Mutating a nanobody against a cupin

The target was a cupin from unclassified Opitutaceae.

Target sequence: MPQSSYTLPEDHTAFLARKIHDDRRLECIVALVGPGGGRIADHAHAHDHLIYVIDGSVTVRFDGNDIVVGKDQTLLVPAGTLHAIRNPDHVAAARIVRIEIRG

Starting nanobody, numbered sequentially along its chain: EVQLVESGGGLVQAGGSLRLSCAASGFTFSRNWMYWYRQAPGKEREWVAAILNNGDAYYADSVKGRFTISRDNSKNTVYLQMNSLKPEDTAVYYCNVDLGKDWYSSENYWGQGTQVTVSS

Predicted starting complex, target first:
């Protein structure tokens, strides 16, 4: 399938996302998270999703905890878990992959 | 005080070109991503292009290959070069920055916009 172009999703700041794969089993999105950028509201997904950091780092907040995910690291966010993601760096963007696991 | 002032809009025939400028002040321009949006009559405002603080550029599908976003940090100015214009590009074009810095915050600033009209 052809990849989509980047979009600026609602409820995000300094955040560009591009769907690079989508089928019944999984969805794969690449995102750029700019300085101070990320999701501006807690969100939960119907499915588990894996965050993998290609470059830079992001902080994922859920259950009152802030978890730093750096280059080549992953974090699994279980289905139904309210969470937010942010890049606290003042200059550098982070590049991440999000894989939603459907079945 | 944050200010964004767009200029360079006008009337142009299909296939023509225009270059928009957005002069920015009241914030640290060089550290922020900048955006262009547009709004056609009766439609919702839509994202057109983004330029990162490092100069990397990203585009909506509808303008990719025809529009080029750029920035000059020494002049606190963002540009949109619009080539191969089509009647469907007719809209008010807005410059935008989001200065939200903390969890759960968004702080959008918009210029007053500049009209682009593309006649067939």
């Amino acid at each position: 399938m052809p990849q989509s172009s980047y979009t600026l999703p609602e409820d995000h700041t300094a955040f560009l996302a591009r769907k690079i794969h989508d089928d019944r089993r999984l969805e794969c999105i690449v995102a750029l998270v700019g300085p101070g950028g990320g999701r501006i509201a807690d969100h939960a997904h119907a499915h588990d999703h894996l965050i993998y950091v290609i470059d830079g780092s992001v902080t994922v907040r859920f259950d009152g905890n802030d978890i730093v995910v750096g280059k080549d690291q992953t974090l699994l966010v279980p289905a139904g878990t309210l969470h937010a993601i942010r890049n606290p760096d003042h200059v550098a963007a982070a590049r991440i992959v999000r894989i939603e696991i459907r079945g | 005080e944050v200010q964004l002032v767009e200029s360079g809009g006008g009337l142009v025939q299909a296939g023509g070109s225009l270059r928009l400028s957005c002069a920015a002040s009241g914030f640290t321009f060089s550290r922020n991503w900048m955006y262009w949006y547009r709004q056609a009559p009766g439609k919702e405002r839509e994202w057109v292009a983004a330029i990162l603080n490092n100069g990397d550029a990203y585009y909506a599908d509808s303008v990719k290959g025809r529009f080029t976003i750029s920035r000059d940090n020494s002049k606190n100015t963002v540009y949109l070069q619009m080539n191969s214009l089509k009647p469907e590009d007719t809209a008010v074009y807005y410059c935008n920055v989001d200065l939200g810095k903390d969890w759960y915050s968004s702080e959008n600033y918009w210029g007053q916009g500049t009209q682009v009209t593309v006649s067939s």

Every structure and every statement about binding here came from computation, not from experiment.

1. The first mutant combined N53I in CDR2 with W103D in CDR3. In the starting nanobody, N53 hydrogen-bonded to the backbone of target V91, and W103 lay across target T59, R61, A84, I85 and R86. Predicted affinity was far lower. No reliable complex could be modelled, so the loss could have come from the hydrogen bond, the broad aromatic contact or both. The starting design remained the parent, the base for further mutations.

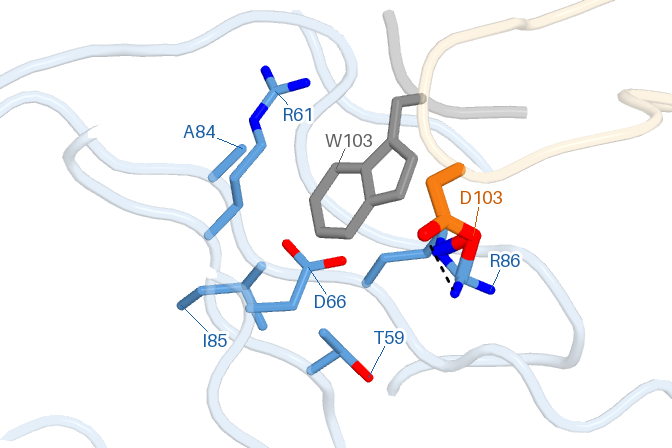
W103D near target T59, R61, A84, I85 and R86, with the old side chain gray, the new one orange and the target's residues blue. The close-ups each come from a single predicted structure, whose polar contacts are dashed; some don't hold up in repeat predictions, and the text doesn't count them.

2. D102G removed a CDR3 aspartate that only grazed target R86. This mutant was a better predicted binder and became the parent. Glycine grazed R86 too, while the backbone hydrogen bond from binder K101 to that arginine disappeared. No new contact explained the gain, but glycine can adopt backbone angles that other residues find costly, and it may have let the loop settle more comfortably.

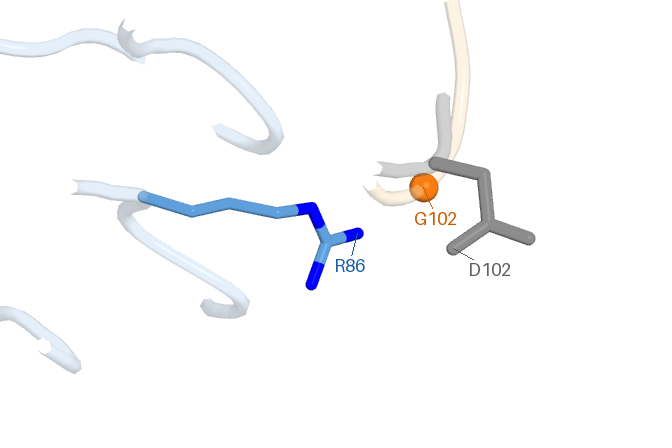
D102G beside target R86.

3. Next came N54D in CDR2 and S105G in CDR3. N54 had no consistent contact with the target, and S105 only brushed target T13 and I40. The pair was expected to reduce affinity and was dropped. G105 formed a backbone-to-backbone hydrogen bond with I40, and binder K101 regained its bond to target R86, but binder Y104 and S106 both lost their packing against I40. The added hydrogen bonds may not have paid for that packing, although the new charge at position 54 could also have mattered.

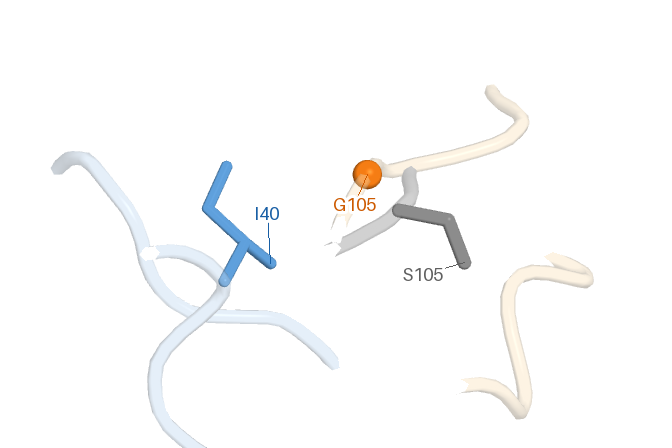
S105G beside target I40.

4. G102W and S105F put aromatic rings into CDR3, where G102 had lightly touched target R86 and S105 had skimmed target T13 and I40. The result was a poorer predicted binder than the parent. W102 still only grazed R86, and F105 found no lasting partner. Binder K101 again bonded to R86, while binder S106 lost its packing on I40. The extra bulk apparently shifted the loop without adding useful contact.

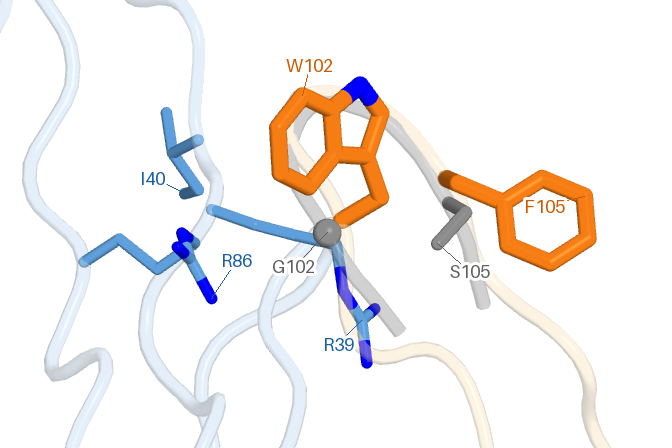
G102W and S105F with target R39, I40 and R86.

5. Y58L replaced a CDR2 tyrosine that rested against target Y6, L16 and L32. Predicted affinity was much lower, and the nanobody could no longer be placed on the target with confidence. Leucine is hydrophobic too, so this single mutation suggested that the patch needed something more, probably the reach and flat face of the tyrosine ring.

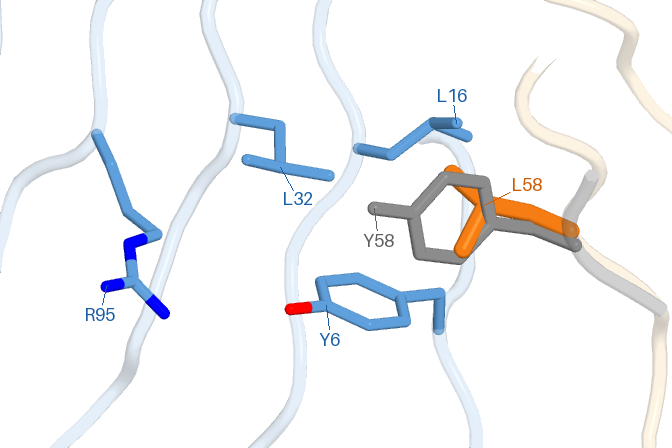
Y58L with target Y6, L16, L32 and R95.

6. Y58H changed the same tyrosine, with its contacts to target Y6, L16 and L32, while S106G removed a CDR3 side chain that lay against target I40. Together they were expected to reduce affinity sharply. No dependable binding arrangement emerged. Histidine keeps a flat ring but is smaller and more polar, so it may have suited the hydrophobic patch poorly, though its effect could not be separated from that of S106G.

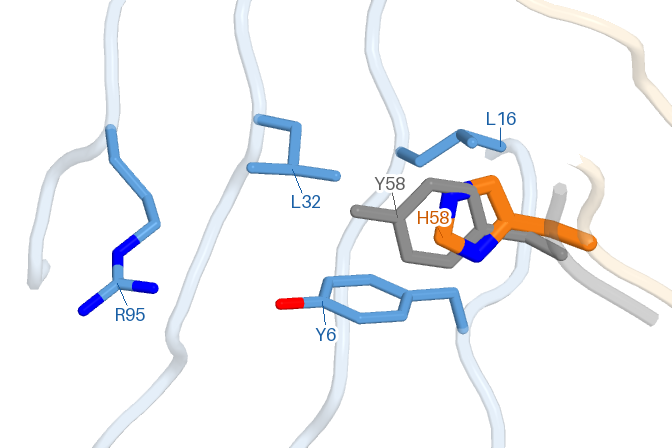
Y58H with target Y6, L16, L32 and R95.

7. N53V and Y59R both fell in CDR2. N53 supplied the hydrogen bond to the backbone of target V91, whereas Y59 scarcely reached target Y6. This was a far poorer predicted binder. V53 merely brushed V91, and R59 brushed target S5 and Y6. Hydrogen bonds appeared from binder Y35 to the backbone of target A14 and from binder K101 to target R86. A valine side chain cannot hydrogen-bond, which offered a plausible reason for the loss, but the arginine may have contributed.

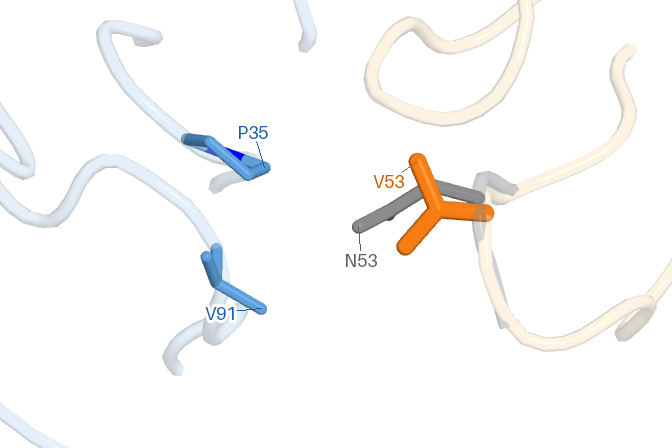
N53V near target P35 and V91.

8. R31S in CDR1 was paired with Y59L in CDR2. The old residues made only glancing contact, R31 with target H90 and Y59 with target Y6. Predicted affinity was essentially unchanged, and the parent was kept. Neither replacement engaged the target consistently, which suggested that both positions lay at the margin of the interface.

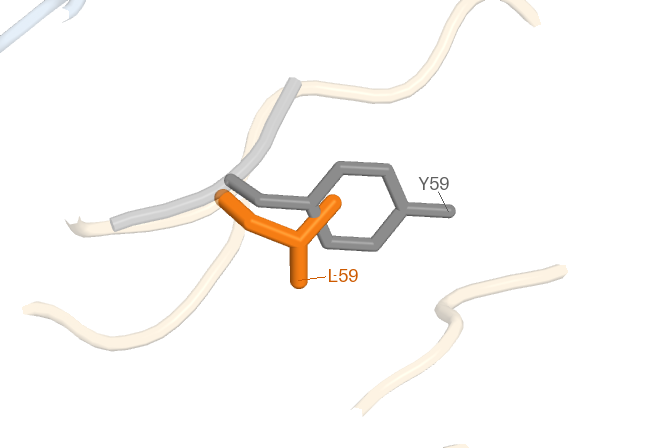
Y59L, with no target residue close enough to be drawn.

9. R31T alone shortened the CDR1 side chain that had grazed target H90. The mutant was about as good a predicted binder as the parent, which stayed in place. T31 made no lasting target contact, while the binder's framework residue Y37 picked up packing against target L8, as seen in the starting design. The arginine's length and charge again seemed dispensable.

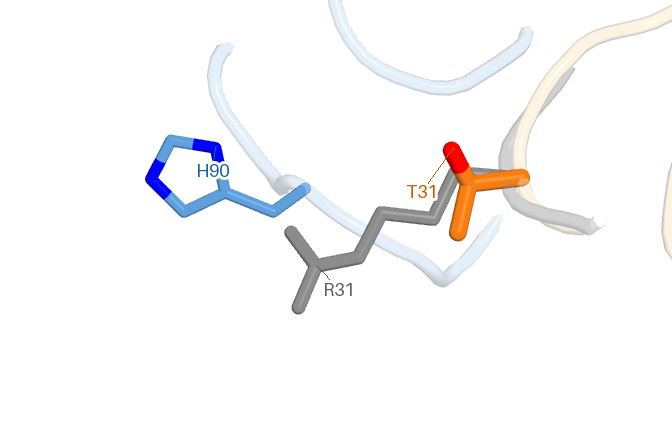
R31T near target H90.

10. W33L and W103Q replaced two tryptophans. W33, in CDR1, nestled against target A14, F15, L16, L32, V33, G34 and P35, while W103, in CDR3, covered target T59, R61 and A84 through R86. Predicted affinity was far lower, and modelling gave no trustworthy complex. Neither smaller side chain seemed likely to cover the surface that an indole ring had, although the double mutant could not show which loss mattered more.

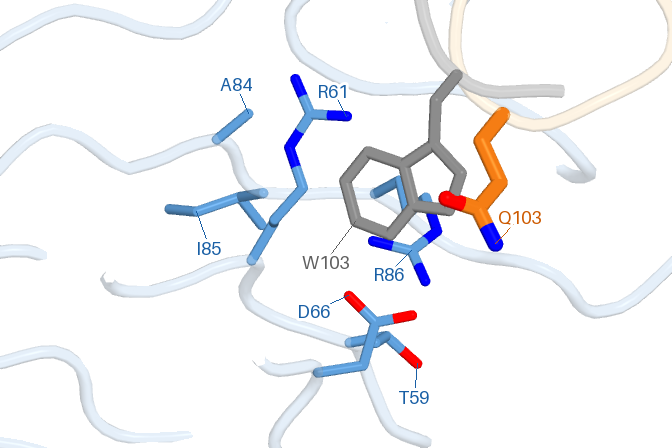
W103Q with target T59, R61, A84, I85 and R86.

11. S106N enlarged the CDR3 serine that sat against target I40. The mutation was expected to reduce affinity and was not kept. N106 still leaned on I40, but binder Y104 no longer did. The longer, polar amide may have displaced its neighbour from this hydrophobic side chain without offering anything in return.

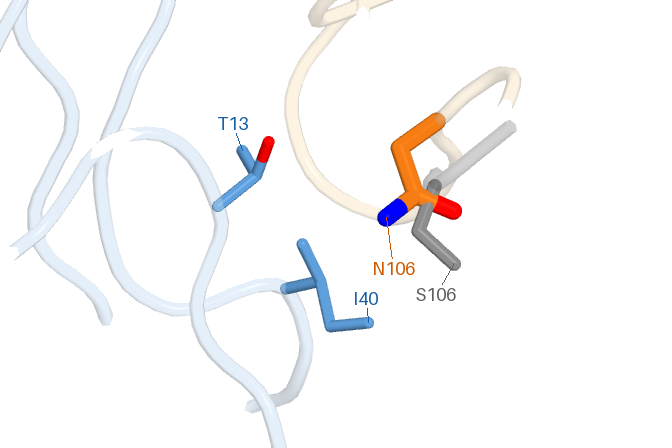
S106N with target T13 and I40.

12. G102E and Y104I both altered CDR3. G102 hardly touched target R86, while Y104 lay against target I40, A41 and D42 and hydrogen-bonded to D42. The mutant was a much poorer predicted binder. Its position on the target was uncertain, so no new contacts could be read. Giving up glycine's flexibility, or exchanging the tyrosine for a stiff, beta-branched residue, could each have upset the loop.

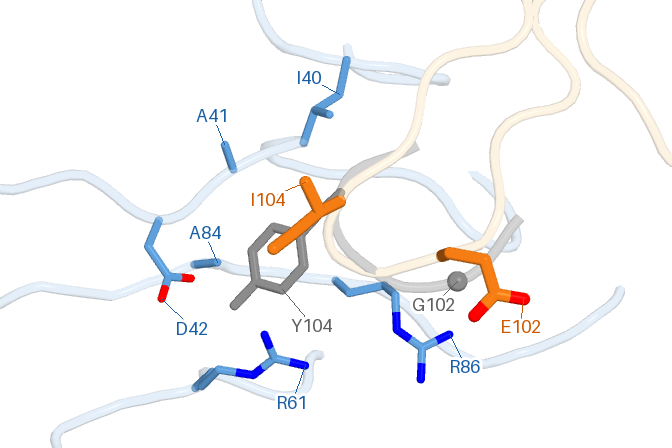
Y104I and G102E with target I40, A41, D42 and R86.

13. D98S changed the aspartate near the start of CDR3 that hydrogen-bonded to target T13. This one mutation was expected to reduce affinity greatly, and no convincing bound structure was found. Serine can also form hydrogen bonds, but it is shorter and uncharged. The carboxylate was probably needed to reach T13, to hold the loop in shape, or both.

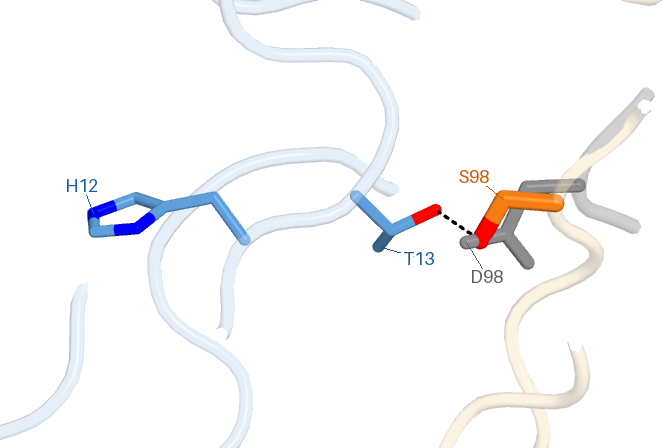
D98S near target H12 and T13.

14. R31T returned, this time with G100P in CDR3. In the parent, R31 skimmed target H90 and G100 skimmed target G36. Predicted affinity was far higher, and both mutations joined D102G in the new parent. P100 packed against target T13 and G36, binder S106 moved its packing from target I40 to T13, and T31 only brushed target P35 and H90. Because R31T alone had made no real difference, the proline was the likely cause. Its ring added nonpolar contact and may have fixed the loop in a suitable shape.

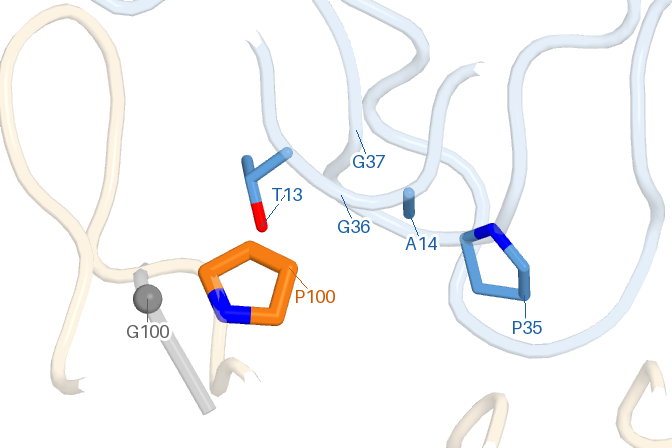
G100P with target T13, A14, P35, G36 and G37.

15. N53W was combined with G102E. In this parent, N53 rested on target P35 as well as bonding to the backbone of target V91, and G102 still grazed target R86. The combination gave a far poorer predicted binder, with no well-defined complex. Tryptophan may have been too large for the asparagine's site, and glutamate again took away the glycine. Any attraction between that glutamate and R86 was evidently not enough to compensate.

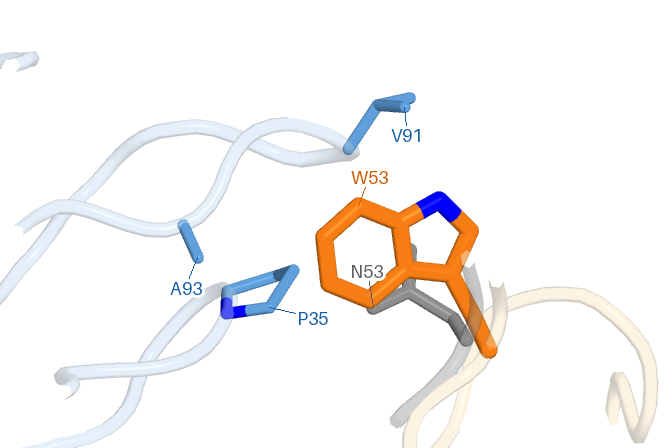
N53W near target P35, V91 and A93.

16. G102L changed only the CDR3 glycine that lay at the edge of target R86. Predicted affinity was much lower than the parent's. Leucine found no stable contact, and the contacts alone did not explain so large a loss. Glycine had now outperformed both aspartate and leucine in single mutations, which pointed to a need for backbone freedom or minimal bulk at this position.

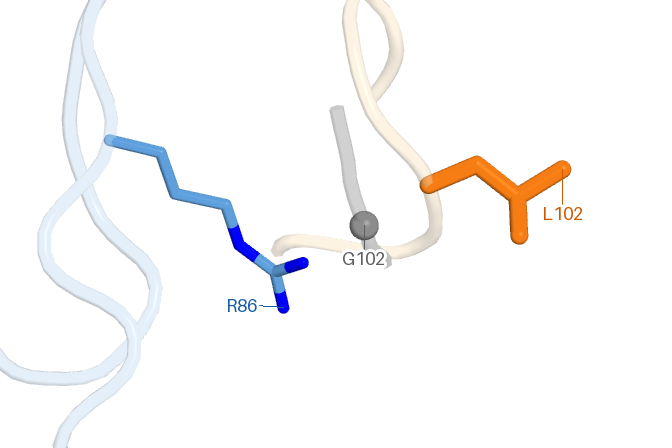
G102L beside target R86.

17. Y104G and S106P reshaped the later part of CDR3. In the parent, Y104 contacted target A41 and D42 and hydrogen-bonded to D42, while S106 rested on target T13. The pair was expected to enhance affinity and was kept. G104 only brushed target I40, P106 maintained the contact with T13, and binder D98 now packed against T13 as well as bonding to it. The tyrosine was thus dispensable in this setting. Glycine and proline may together have favored a turn that seated the loop on T13, but neither was tested alone.

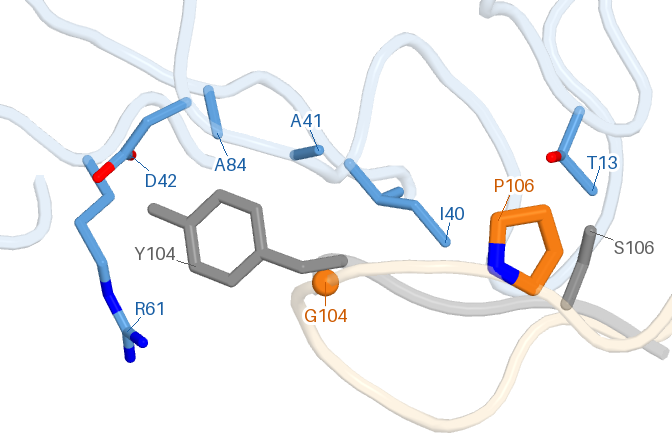
Y104G and S106P with target T13, I40, A41 and D42.

That last mutant was the best design overall and a far better predicted binder than the starting nanobody. It carried R31T, G100P, D102G, Y104G and S106P, and its interface was modelled with confidence.

Final sequence: EVQLVESGGGLVQAGGSLRLSCAASGFTFSTNWMYWYRQAPGKEREWVAAILNNGDAYYADSVKGRFTISRDNSKNTVYLQMNSLKPEDTAVYYCNVDLPKGWGSPENYWGQGTQVTVSS

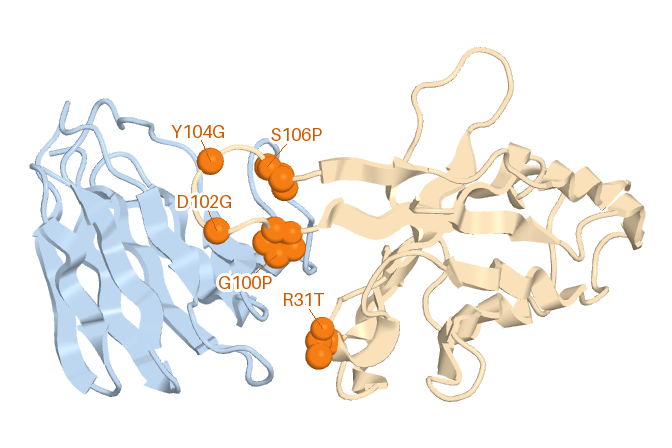
The final complex, with the target pale blue, the binder pale orange and the side chains that differ from the start as orange spheres.

Against this target, the predictions favored large aromatic side chains at three binder positions: W33 on target A14 to L16 and L32 to P35, Y58 on target Y6, L16 and L32, and W103 on the target strands bearing T59, R61 and A84 to R86. Of these, only Y58 was mutated alone, so the case for the tryptophans rested on their contacts and on double mutants. Binder Y35, Y37 and W47 gathered around target L8, and binder D61 hydrogen-bonded to target S5, but none of these was varied.

The predictions also favored two short polar side chains, D98 for target T13 and, less certainly, N53 for the backbone of target V91. Elsewhere in CDR3, shape seemed to matter more than bulk. The preferred loop had proline at 100 against target T13 and G36, glycine at 102, and glycine at 104 paired with proline at 106. Binder position 31 tolerated small polar residues.

The changes to avoid, by these predictions, were shrinking the three aromatic anchors, replacing D98 or N53, adding a side chain at 102, and putting asparagine at 106. Extra hydrogen bonds were an unreliable guide, since the one from binder K101 to target R86 reappeared only in poorer predicted binders.